The target is an Hpt domain-containing protein from Flavobacteriaceae, possibly a single domain of it: MDEVPNLDYICKLSAGNVTIKNKLINILKEEFPQDVINYHRKINNNELIEASQNVHKIKHKIMILGLVEDYNLSIKHELSLKENNIFFKEDFEIILKKISDYIIKIQE

The starting binder is a nanobody, numbered sequentially along the chain rather than by an antibody scheme: EVQLVESGGGLVQPGGSLRLSCTTSTSLFNINFMGWYRQAPGKQRELVASITRSGRKLYADSMKGRFTISRDNARNTVFLEMNNLTTEDTAVYYCNALLQLGPFDSEEYWGQGTQVTVSS

Here is the predicted structure of the unmutated complex.
């Protein structure tokens, strides 16, 4: 279990353009904290179907950070939430913390 | 099409053990997430255990210490070893897989289920 967030995919998308790379990183830094707040609000209110929509949005950021296994777990979490089940809630929180810790440390 | 075939279910006395197998029609290296769920009559389906391609294992809290998930890549098989069974473990057990279609493209498959009955 040593999958770590990285910028390889963002670097590929930016094609070596530092300005585009930094723009993508800034969008991530701005959007991800709000995405997590929205998700937690739905979970805390037991609005699991709506929380699955938040997971759907968050998984795209997991993908961009190159987290393949975490992306697949987020798919399972999204599907479980649609069935009103929170089987993967605790594991998803670990993913969210890992990303939150990572984006704070990214040097531009 | 990928097929998941469960086996190893049956009737067992309380305190007994069973080993469930789920054999896939594709290499386990093509499966990112594989797991066991169960559903007792009148209850929601619940996760029992899961294992990722890298070998990370997840267990439902109520199964901790009694159930073990493992994989045999050479046989394309995932196992669930269930120990110290009680009547509350009586359910249909389903194999579930998230097949990798691309780096970030996956499709979910379910087996047909195998009955486990714990009864004196």
């Amino acid at each position: 279990m040593d999958e770590v967030p990285n910028l390889d995919y963002i670097c590929k998308l930016s094609a070596g353009n530092v300005t585009i790379k930094n723009k993508l990183i800034n969008i991530l830094k701005e959007e991800f904290p709000q995405d997590v707040i929205n998700y937690h609000r739905k979970i805390n209110n037991n609005e699991l179907i709506e929380a699955s929509q938040n997971v759907h949005k968050i998984k795209h950021k997991i993908m961009i950070l190159g987290l393949v296994e975490d992306y697949n777990l987020s798919i399972k979490h999204e599907l479980s939430l649609k069935e009103n089940n929170i089987f993967f809630k605790e594991d998803f929180e670990i993913i969210l913390k890992k990303i939150s810790d990572y984006i704070i440390k990214i040097q531009e | 099409e990928v097929q998941l075939v469960e086996s190893g279910g049956g009737l067992v006395q309380p305190g007994g053990s069973l080993r469930l197998s789920c054999t896939t029609s594709t290499s386990l290296f093509n499966i990112n997430f594989m797991g066991w769920y169960r559903q007792a009559p009148g209850k929601q389906r619940e996760l029992v255990a899961s294992i990722t391609r890298s070998g990370r294992k997840l267990y439902a809290d109520s199964m901790k210490g009694r159930f073990t998930i493992s994989r045999d890549n050479a046989r394309n098989t995932v196992f669930l070893e269930m120990n110290n069974l009680t009547t509350e473990d009586t359910a249909v057990y389903y194999c579930n897989a998230l097949l990798q279609l691309g780096p970030f493209d996956s499709e979910e498959y379910w087996g047909q289920g195998t009955q486990v009955t714990v009864s004196s």

The site is mostly helical. The binder's CDR3 lies against target Met63, Val68, Tyr71, Asn72 and Ile75, while CDR2 meets the acidic Glu69, Asp70 and Asp91. Binder Tyr37, Asn96 and Glu108 converge on target Lys76, and framework Leu47 rests on target Phe87 and Phe88. All structures and binding outcomes here come from computation, not from measurement. Each mutant is built on and compared with the incumbent, the best design so far.

With Arg53Ser, Gly55Arg, Leu98Ile and Phe104Thr, predicted affinity falls sharply. The mutant has no reliable pose, so any explanation rests on the old contacts. In CDR3, Phe104 lay against target Met63, Val68 and Tyr71, and a small, polar threonine probably cannot cover that greasy surface.

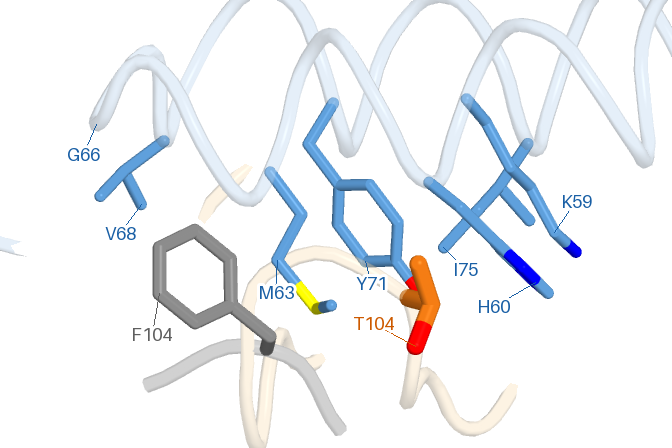
Phe104Thr, overlaid on the incumbent's pose near target Met63, Val68 and Tyr71, with the old side chain gray, the new one orange and the target blue. Throughout, dashed lines are the polar contacts of just the one model drawn; some don't hold up in repeat predictions, and the text doesn't count them.

The mutant carrying Phe33Ile, Lys57Arg, Leu58Met and Pro103Arg is expected to be a much stronger binder, and becomes the incumbent. In CDR2, flexible Met58 keeps leucine's contacts with target Phe88 and Asp91 and adds Leu73 and Phe87. Proline at CDR3 position 103 only grazed the target, whereas arginine lays its long chain against target Tyr9 and Met63. Ile33 in CDR1 trades target Lys76 and Phe88 for Asn72, and Arg57 makes no lasting contact. Binder Gln100 also engages target Tyr71 and Asn72, while Phe104 now sits on target Tyr9, His60, Met63 and Ile64. Broader packing plausibly explains the gain, but no substitution can claim it alone.

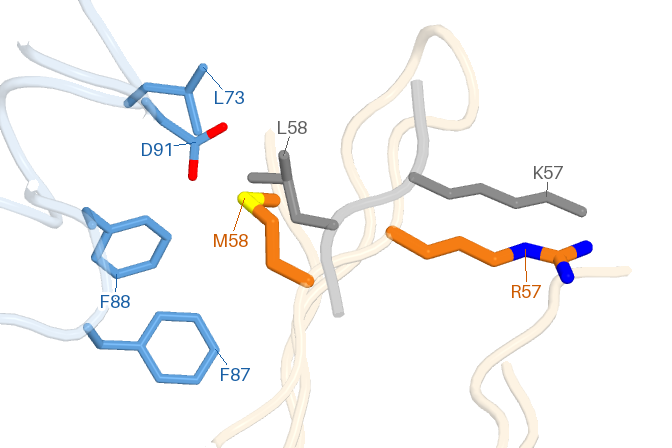
Leu58Met and Lys57Arg, shown with target Leu73, Phe87, Phe88 and Asp91.

Asn32Lys, Phe104Leu, Asp105Ser and Ser106Asp make the modelled interaction much weaker. The pose shifts, and Leu104 holds none of phenylalanine's contacts, including the backbone hydrogen bond to target Tyr71. Asp106 gives up serine's hydrogen bond to target Asn72 and lies against nonpolar Ile75, a poor partner for a charge. Hydrophobicity alone may not be enough at position 104.

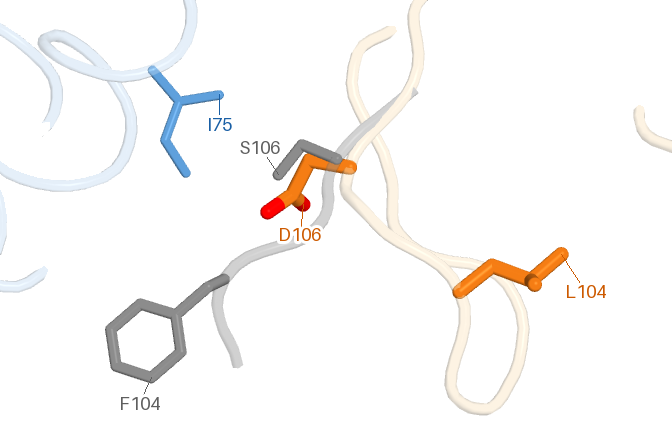
Phe104Leu and Ser106Asp near target Ile75, with the old binder overlaid on the new pose.

Combining Ile33Thr, Ser50Asn and Arg56His gives a mutant that underperforms badly in silico. In CDR2, His56 gains a hydrogen bond to target Asp91 and Asn50 reaches Phe87. However, Thr33 leaves target Asn72 and Leu73 for Lys76, and binder Gln100 loses its hold on target Tyr71 and Asn72. The new contacts apparently do not repay these losses.

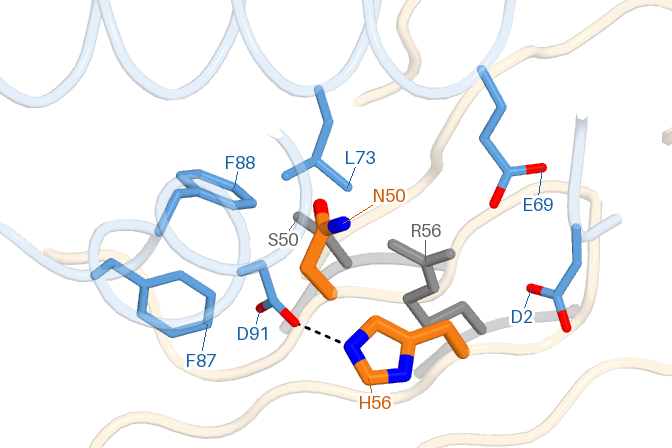
Arg56His and Ser50Asn, shown with target Glu69, Leu73, Phe87, Phe88 and Asp91.

Predicted affinity decreases steeply with Phe104Tyr and Ser106Arg. Tyrosine's hydroxyl bonds to target Tyr9, but the ring loses His60 and Ile64. Arg106 keeps the bond to target Asn72 and spreads over Tyr71 and Ile75, while binder Gln100 loses Tyr71 and Asn72. The added bulk may disturb a loop that already fits.

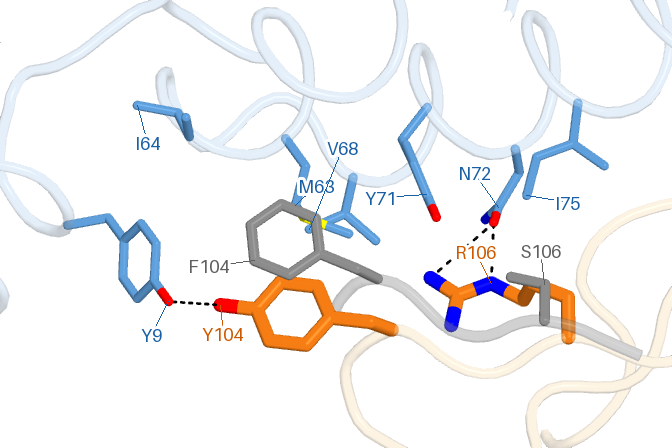
Phe104Tyr and Ser106Arg beside target Tyr9, Met63, Ile64, Tyr71, Asn72 and Ile75.

Ser50Asp with Arg103Tyr is expected to give a far weaker binder. Tyr103 packs against the same target residues as arginine, and Asp50 swaps contact with target Phe88 for a salt bridge to Lys76. Nearby, binder Met58 and Ala60 both lose target Phe87. A charge beside this aromatic patch may cost more than its salt bridge returns.

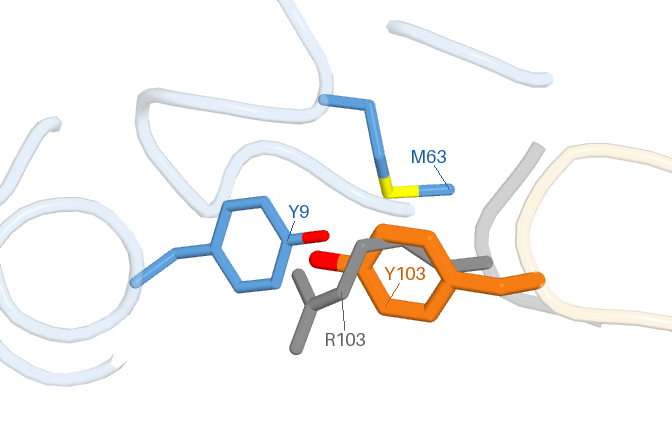
Arg103Tyr beside target Tyr9 and Met63.

After Met58Tyr, Tyr59Leu, Arg103Asn and Phe104Gln, the modelled interaction gets much weaker. The pose moves, and polar Asn103 and Gln104 both let go of the target, abandoning the surface around Tyr9 and Met63. Tyr58 no longer reaches target Phe87, and Leu59 loses a glancing contact with it. Packing thus suffers in both CDR2 and CDR3.

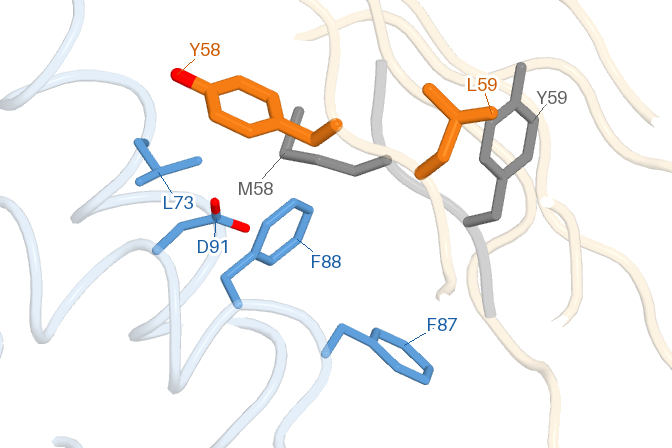
Met58Tyr and Tyr59Leu, shown with target Leu73, Phe87, Phe88 and Asp91.

Asn96Tyr, Arg103Thr, Phe104Tyr and Ser106Lys, all in CDR3, cause a large fall in predicted affinity. No dependable pose emerges. Asn96 and Ser106 had hydrogen-bonded to target Lys76 and Asn72 respectively, and larger replacements may not fit there.

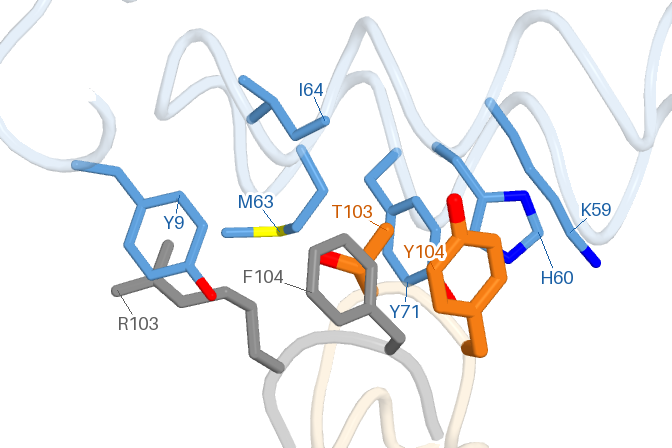
Phe104Tyr and Arg103Thr, overlaid on the incumbent's pose near target Tyr9, His60, Met63, Ile64 and Tyr71.

The mutant with Ile33Glu, Leu98Arg and Arg103Glu underperforms heavily in silico. It cannot be placed with confidence. Ile33 lay on target Asn72 and Leu73, and Leu98 on Asn72, Ile75 and Lys76. Burying charges there is probably costly, and Arg98 could also repel target Lys76.

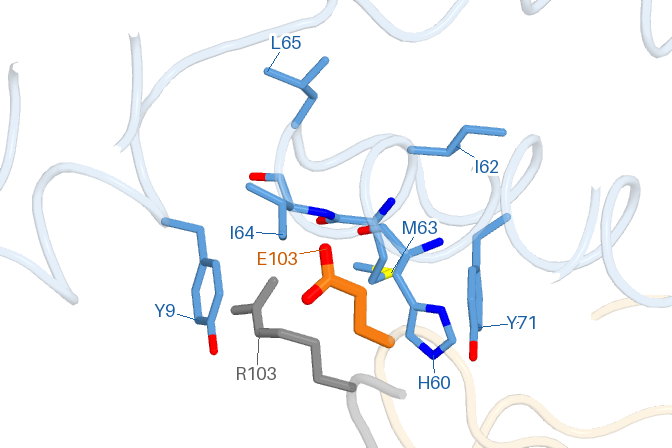
Arg103Glu, overlaid on the incumbent's pose near target Tyr9, Met63 and Ile64.

With Phe29Ser, Arg53Lys and Asp105Glu, predicted affinity rises, and this mutant becomes the incumbent. The contacts at these positions do not explain why. Position 29 in CDR1 has no lasting contact before or after, while Lys53 and Glu105 only brush target Glu69 and Tyr71, much as their predecessors did.

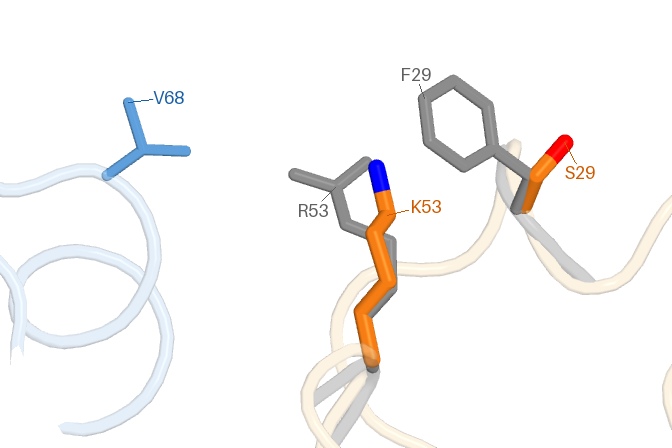
Arg53Lys and Phe29Ser, shown with target Val68.

Ile33His and Arg103Phe leave predicted affinity about level, so the incumbent stays. His33 exchanges target Asn72 and Leu73 for Lys76 and Phe88. Phe103 keeps the packing on target Tyr9 and Met63, though not the hydrogen bond that the incumbent's arginine makes to the Met63 backbone. Packing may therefore matter more than charge at position 103.

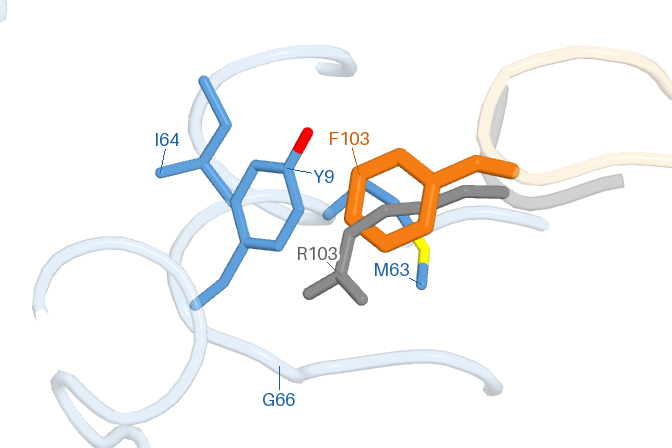
Arg103Phe beside target Tyr9, Met63, Ile64 and Gly66.

Asn32Arg, Asn96Arg and Ser106Tyr together are expected to make a far weaker binder. No trustworthy pose is found. Each puts a large side chain where a small polar one met target Asn72 or Lys76, and Arg96 replaces a hydrogen-bond partner of Lys76 with a like charge.

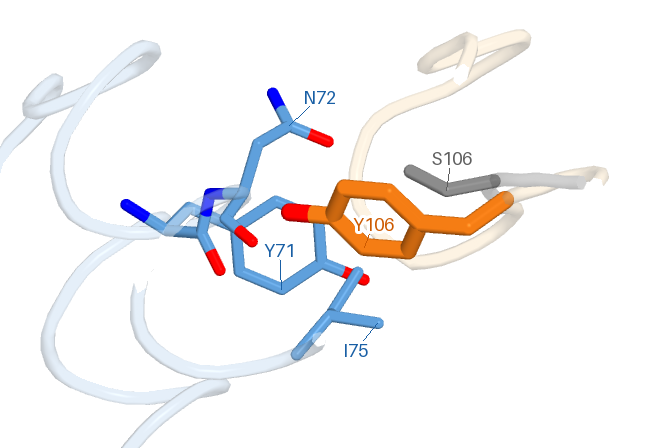
Ser106Tyr, overlaid on the incumbent's pose near target Tyr71, Asn72 and Ile75.

The modelled interaction weakens greatly with Asn32Tyr, Ser50Asp, Asn96Thr and Arg103His. Tyr32 adds contacts with target Val68 and Glu69, but Thr96 loses the hydrogen bond to Lys76 and His103 the one to the Met63 backbone. Asp50 again pairs with target Lys76 while binder Ala60 loses target Phe87, reinforcing the suspicion that an acid is unsuitable here.

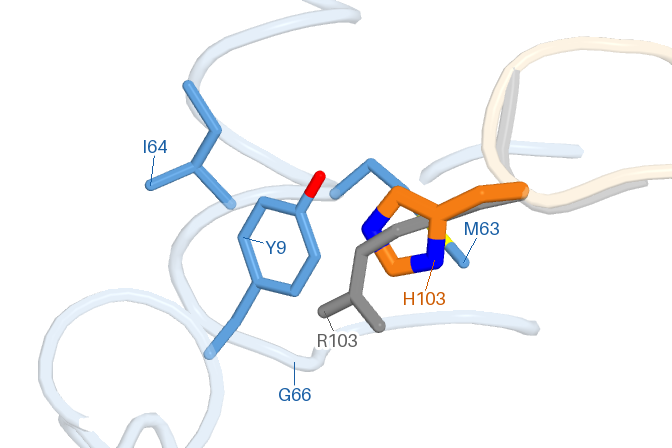
Arg103His beside target Tyr9, Met63, Ile64 and Gly66.

Predicted affinity decreases with Arg56Lys, Arg103Thr and Ser106Ala, though less drastically. The incumbent's Arg56 forms salt bridges with target Glu69 and Asp91, while lysine keeps only Asp91. Thr103 still packs but drops the bond to the target Met63 backbone, and Ala106 has no hydroxyl to offer target Asn72. These small polar losses may add up.

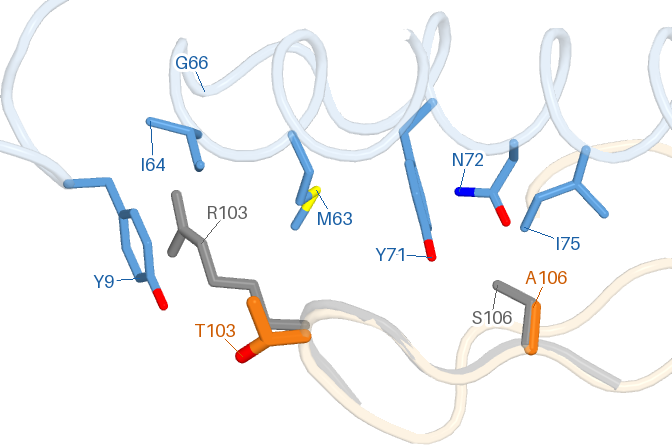
Arg103Thr and Ser106Ala, shown with target Tyr9, Met63, Tyr71, Asn72 and Ile75.

A mutant bearing Asn32Tyr, Thr52Ser, Ser54Leu and Met58Trp underperforms by a wide margin in silico. Trp58 keeps methionine's partners and adds a hydrogen bond to target Asp91. Yet Thr52 and Ser54 in CDR2 both hydrogen-bonded to target Glu69, and neither replacement stays in contact. Serine retains a hydroxyl, so threonine's methyl group may help position this grip.

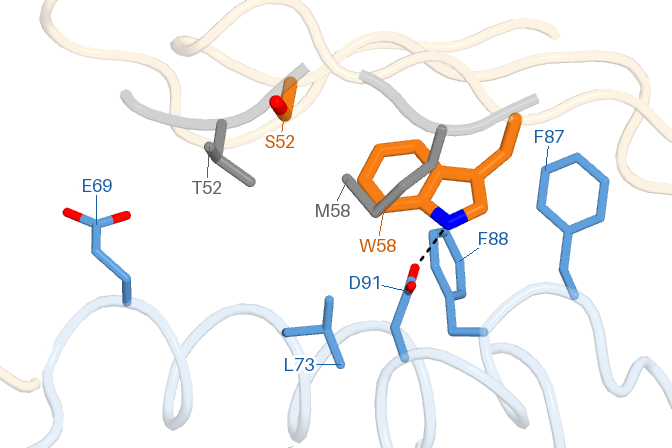
Met58Trp and Thr52Ser, shown with target Glu69, Leu73, Phe87, Phe88 and Asp91.

Ile33Val, Leu98Ile, Leu99Lys and Gly102Arg leave the modelled interaction essentially unchanged, and are not kept. Val33 trades target Leu73 for Lys76, and Ile98 loses Ile75 but holds Asn72 and Lys76. Lys99 and Arg102 make no lasting contact. Similar aliphatic side chains seem tolerated at 33 and 98, which suggests Leu98Ile was not the main problem in the first mutant.

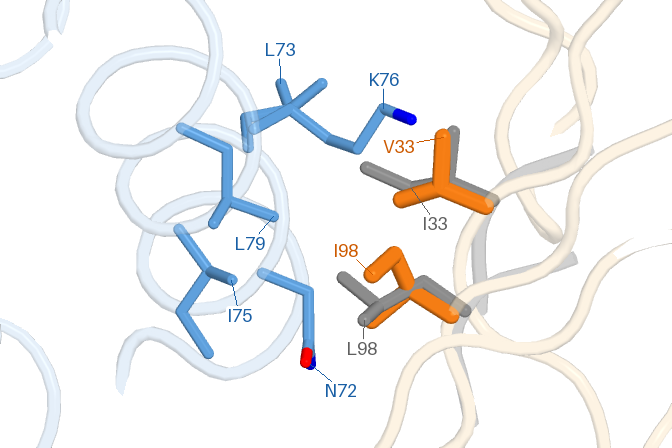
Leu98Ile and Ile33Val beside target Asn72, Leu73, Ile75, Lys76 and Leu79.

With Asn32Tyr, Thr52Asp, Tyr59Asn and Phe104Leu, predicted affinity falls a long way. The pose is too uncertain to read. Asp52 would put a negative charge where threonine bonded to target Glu69, and Leu104 again removes the ring from the Met63 patch. Either could be responsible.

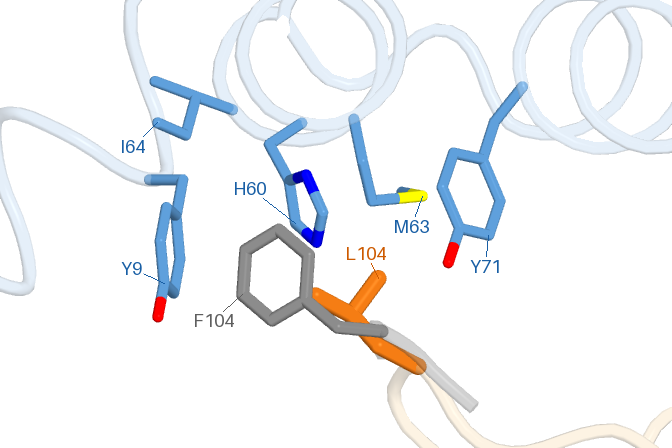
Phe104Leu, overlaid on the incumbent's pose near target Tyr9, His60, Met63, Ile64 and Tyr71.

Lys53Arg, Leu99Arg and Glu105Asp perform about as well as the incumbent in silico, and it stays. Positions 53 and 105 still only skim the target, and 99 remains free of it. Two of these substitutions undo earlier ones, hinting that Phe29Ser mattered in that earlier gain, although Leu99Arg clouds the comparison.

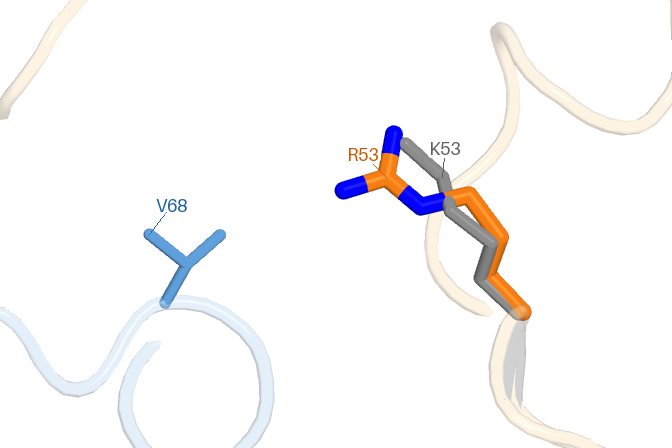
Lys53Arg near target Val68.

Predicted affinity increases with Leu99Lys and Glu107Arg, and both are kept. Neither CDR3 position has a lasting target contact before or after. Elsewhere, binder Glu105 gains a backbone hydrogen bond to target Tyr71, and binder Ser50 loses target Phe88. An effect on loop shape or overall charge is possible, but the contacts do not settle it.

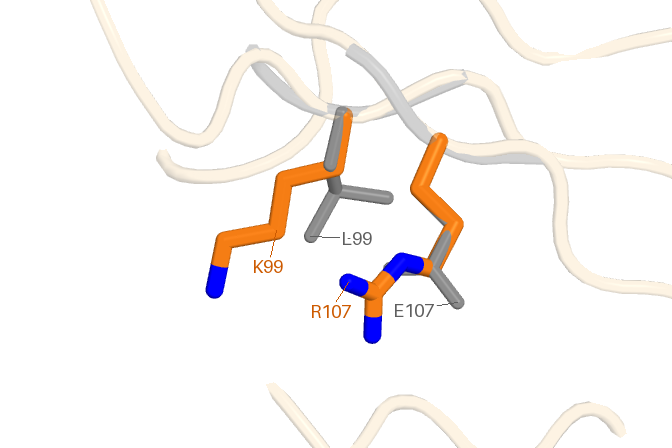
Leu99Lys and Glu107Arg, with no target residue close enough to be drawn.

This mutant is the best design overall. It has a confidently modelled interface and is expected to be a much stronger binder than the start. It carries Phe29Ser, Phe33Ile, Arg53Lys, Lys57Arg, Leu58Met, Leu99Lys, Pro103Arg, Asp105Glu and Glu107Arg.

Its sequence is: EVQLVESGGGLVQPGGSLRLSCTTSTSLSNINIMGWYRQAPGKQRELVASITKSGRRMYADSMKGRFTISRDNARNTVFLEMNNLTTEDTAVYYCNALKQLGRFESREYWGQGTQVTVSS

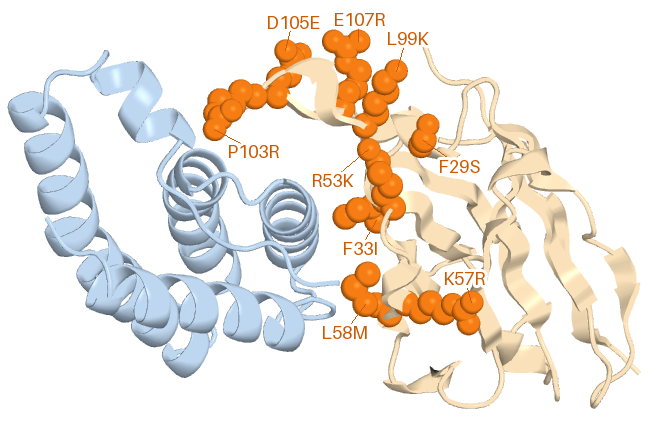
The final complex, with the target pale blue, the binder pale orange and the side chains that differ from the start as orange spheres.

Because every mutant combines substitutions, the preferences at single positions are inferences. The predictions favor phenylalanine at binder position 104, against target Tyr9, His60, Met63 and Ile64, since every mutant replacing it fares far worse. Beside it, they favor a large side chain at 103, such as arginine, that packs on target Tyr9 and Met63. Flexible Met58 and framework Leu47 suit target Phe87 and Phe88, while uncharged residues at 33 and 98 suit the helix bearing target Asn72 and Lys76.

For polar contacts, the predictions favor Thr52 and Ser54 at target Glu69, Arg56 at target Asp91, Gln100 and a small Ser106 at target Asn72, and Tyr37, Asn96 and Glu108 around target Lys76. They disfavor acids at binder positions 50 and 52, charges at 33 and 98, and bulky replacements at 32, 96 and 106. Peripheral positions such as 29, 99 and 107 leave room for change, but a new hydrogen bond or salt bridge is seldom predicted to pay when established contacts are lost with it.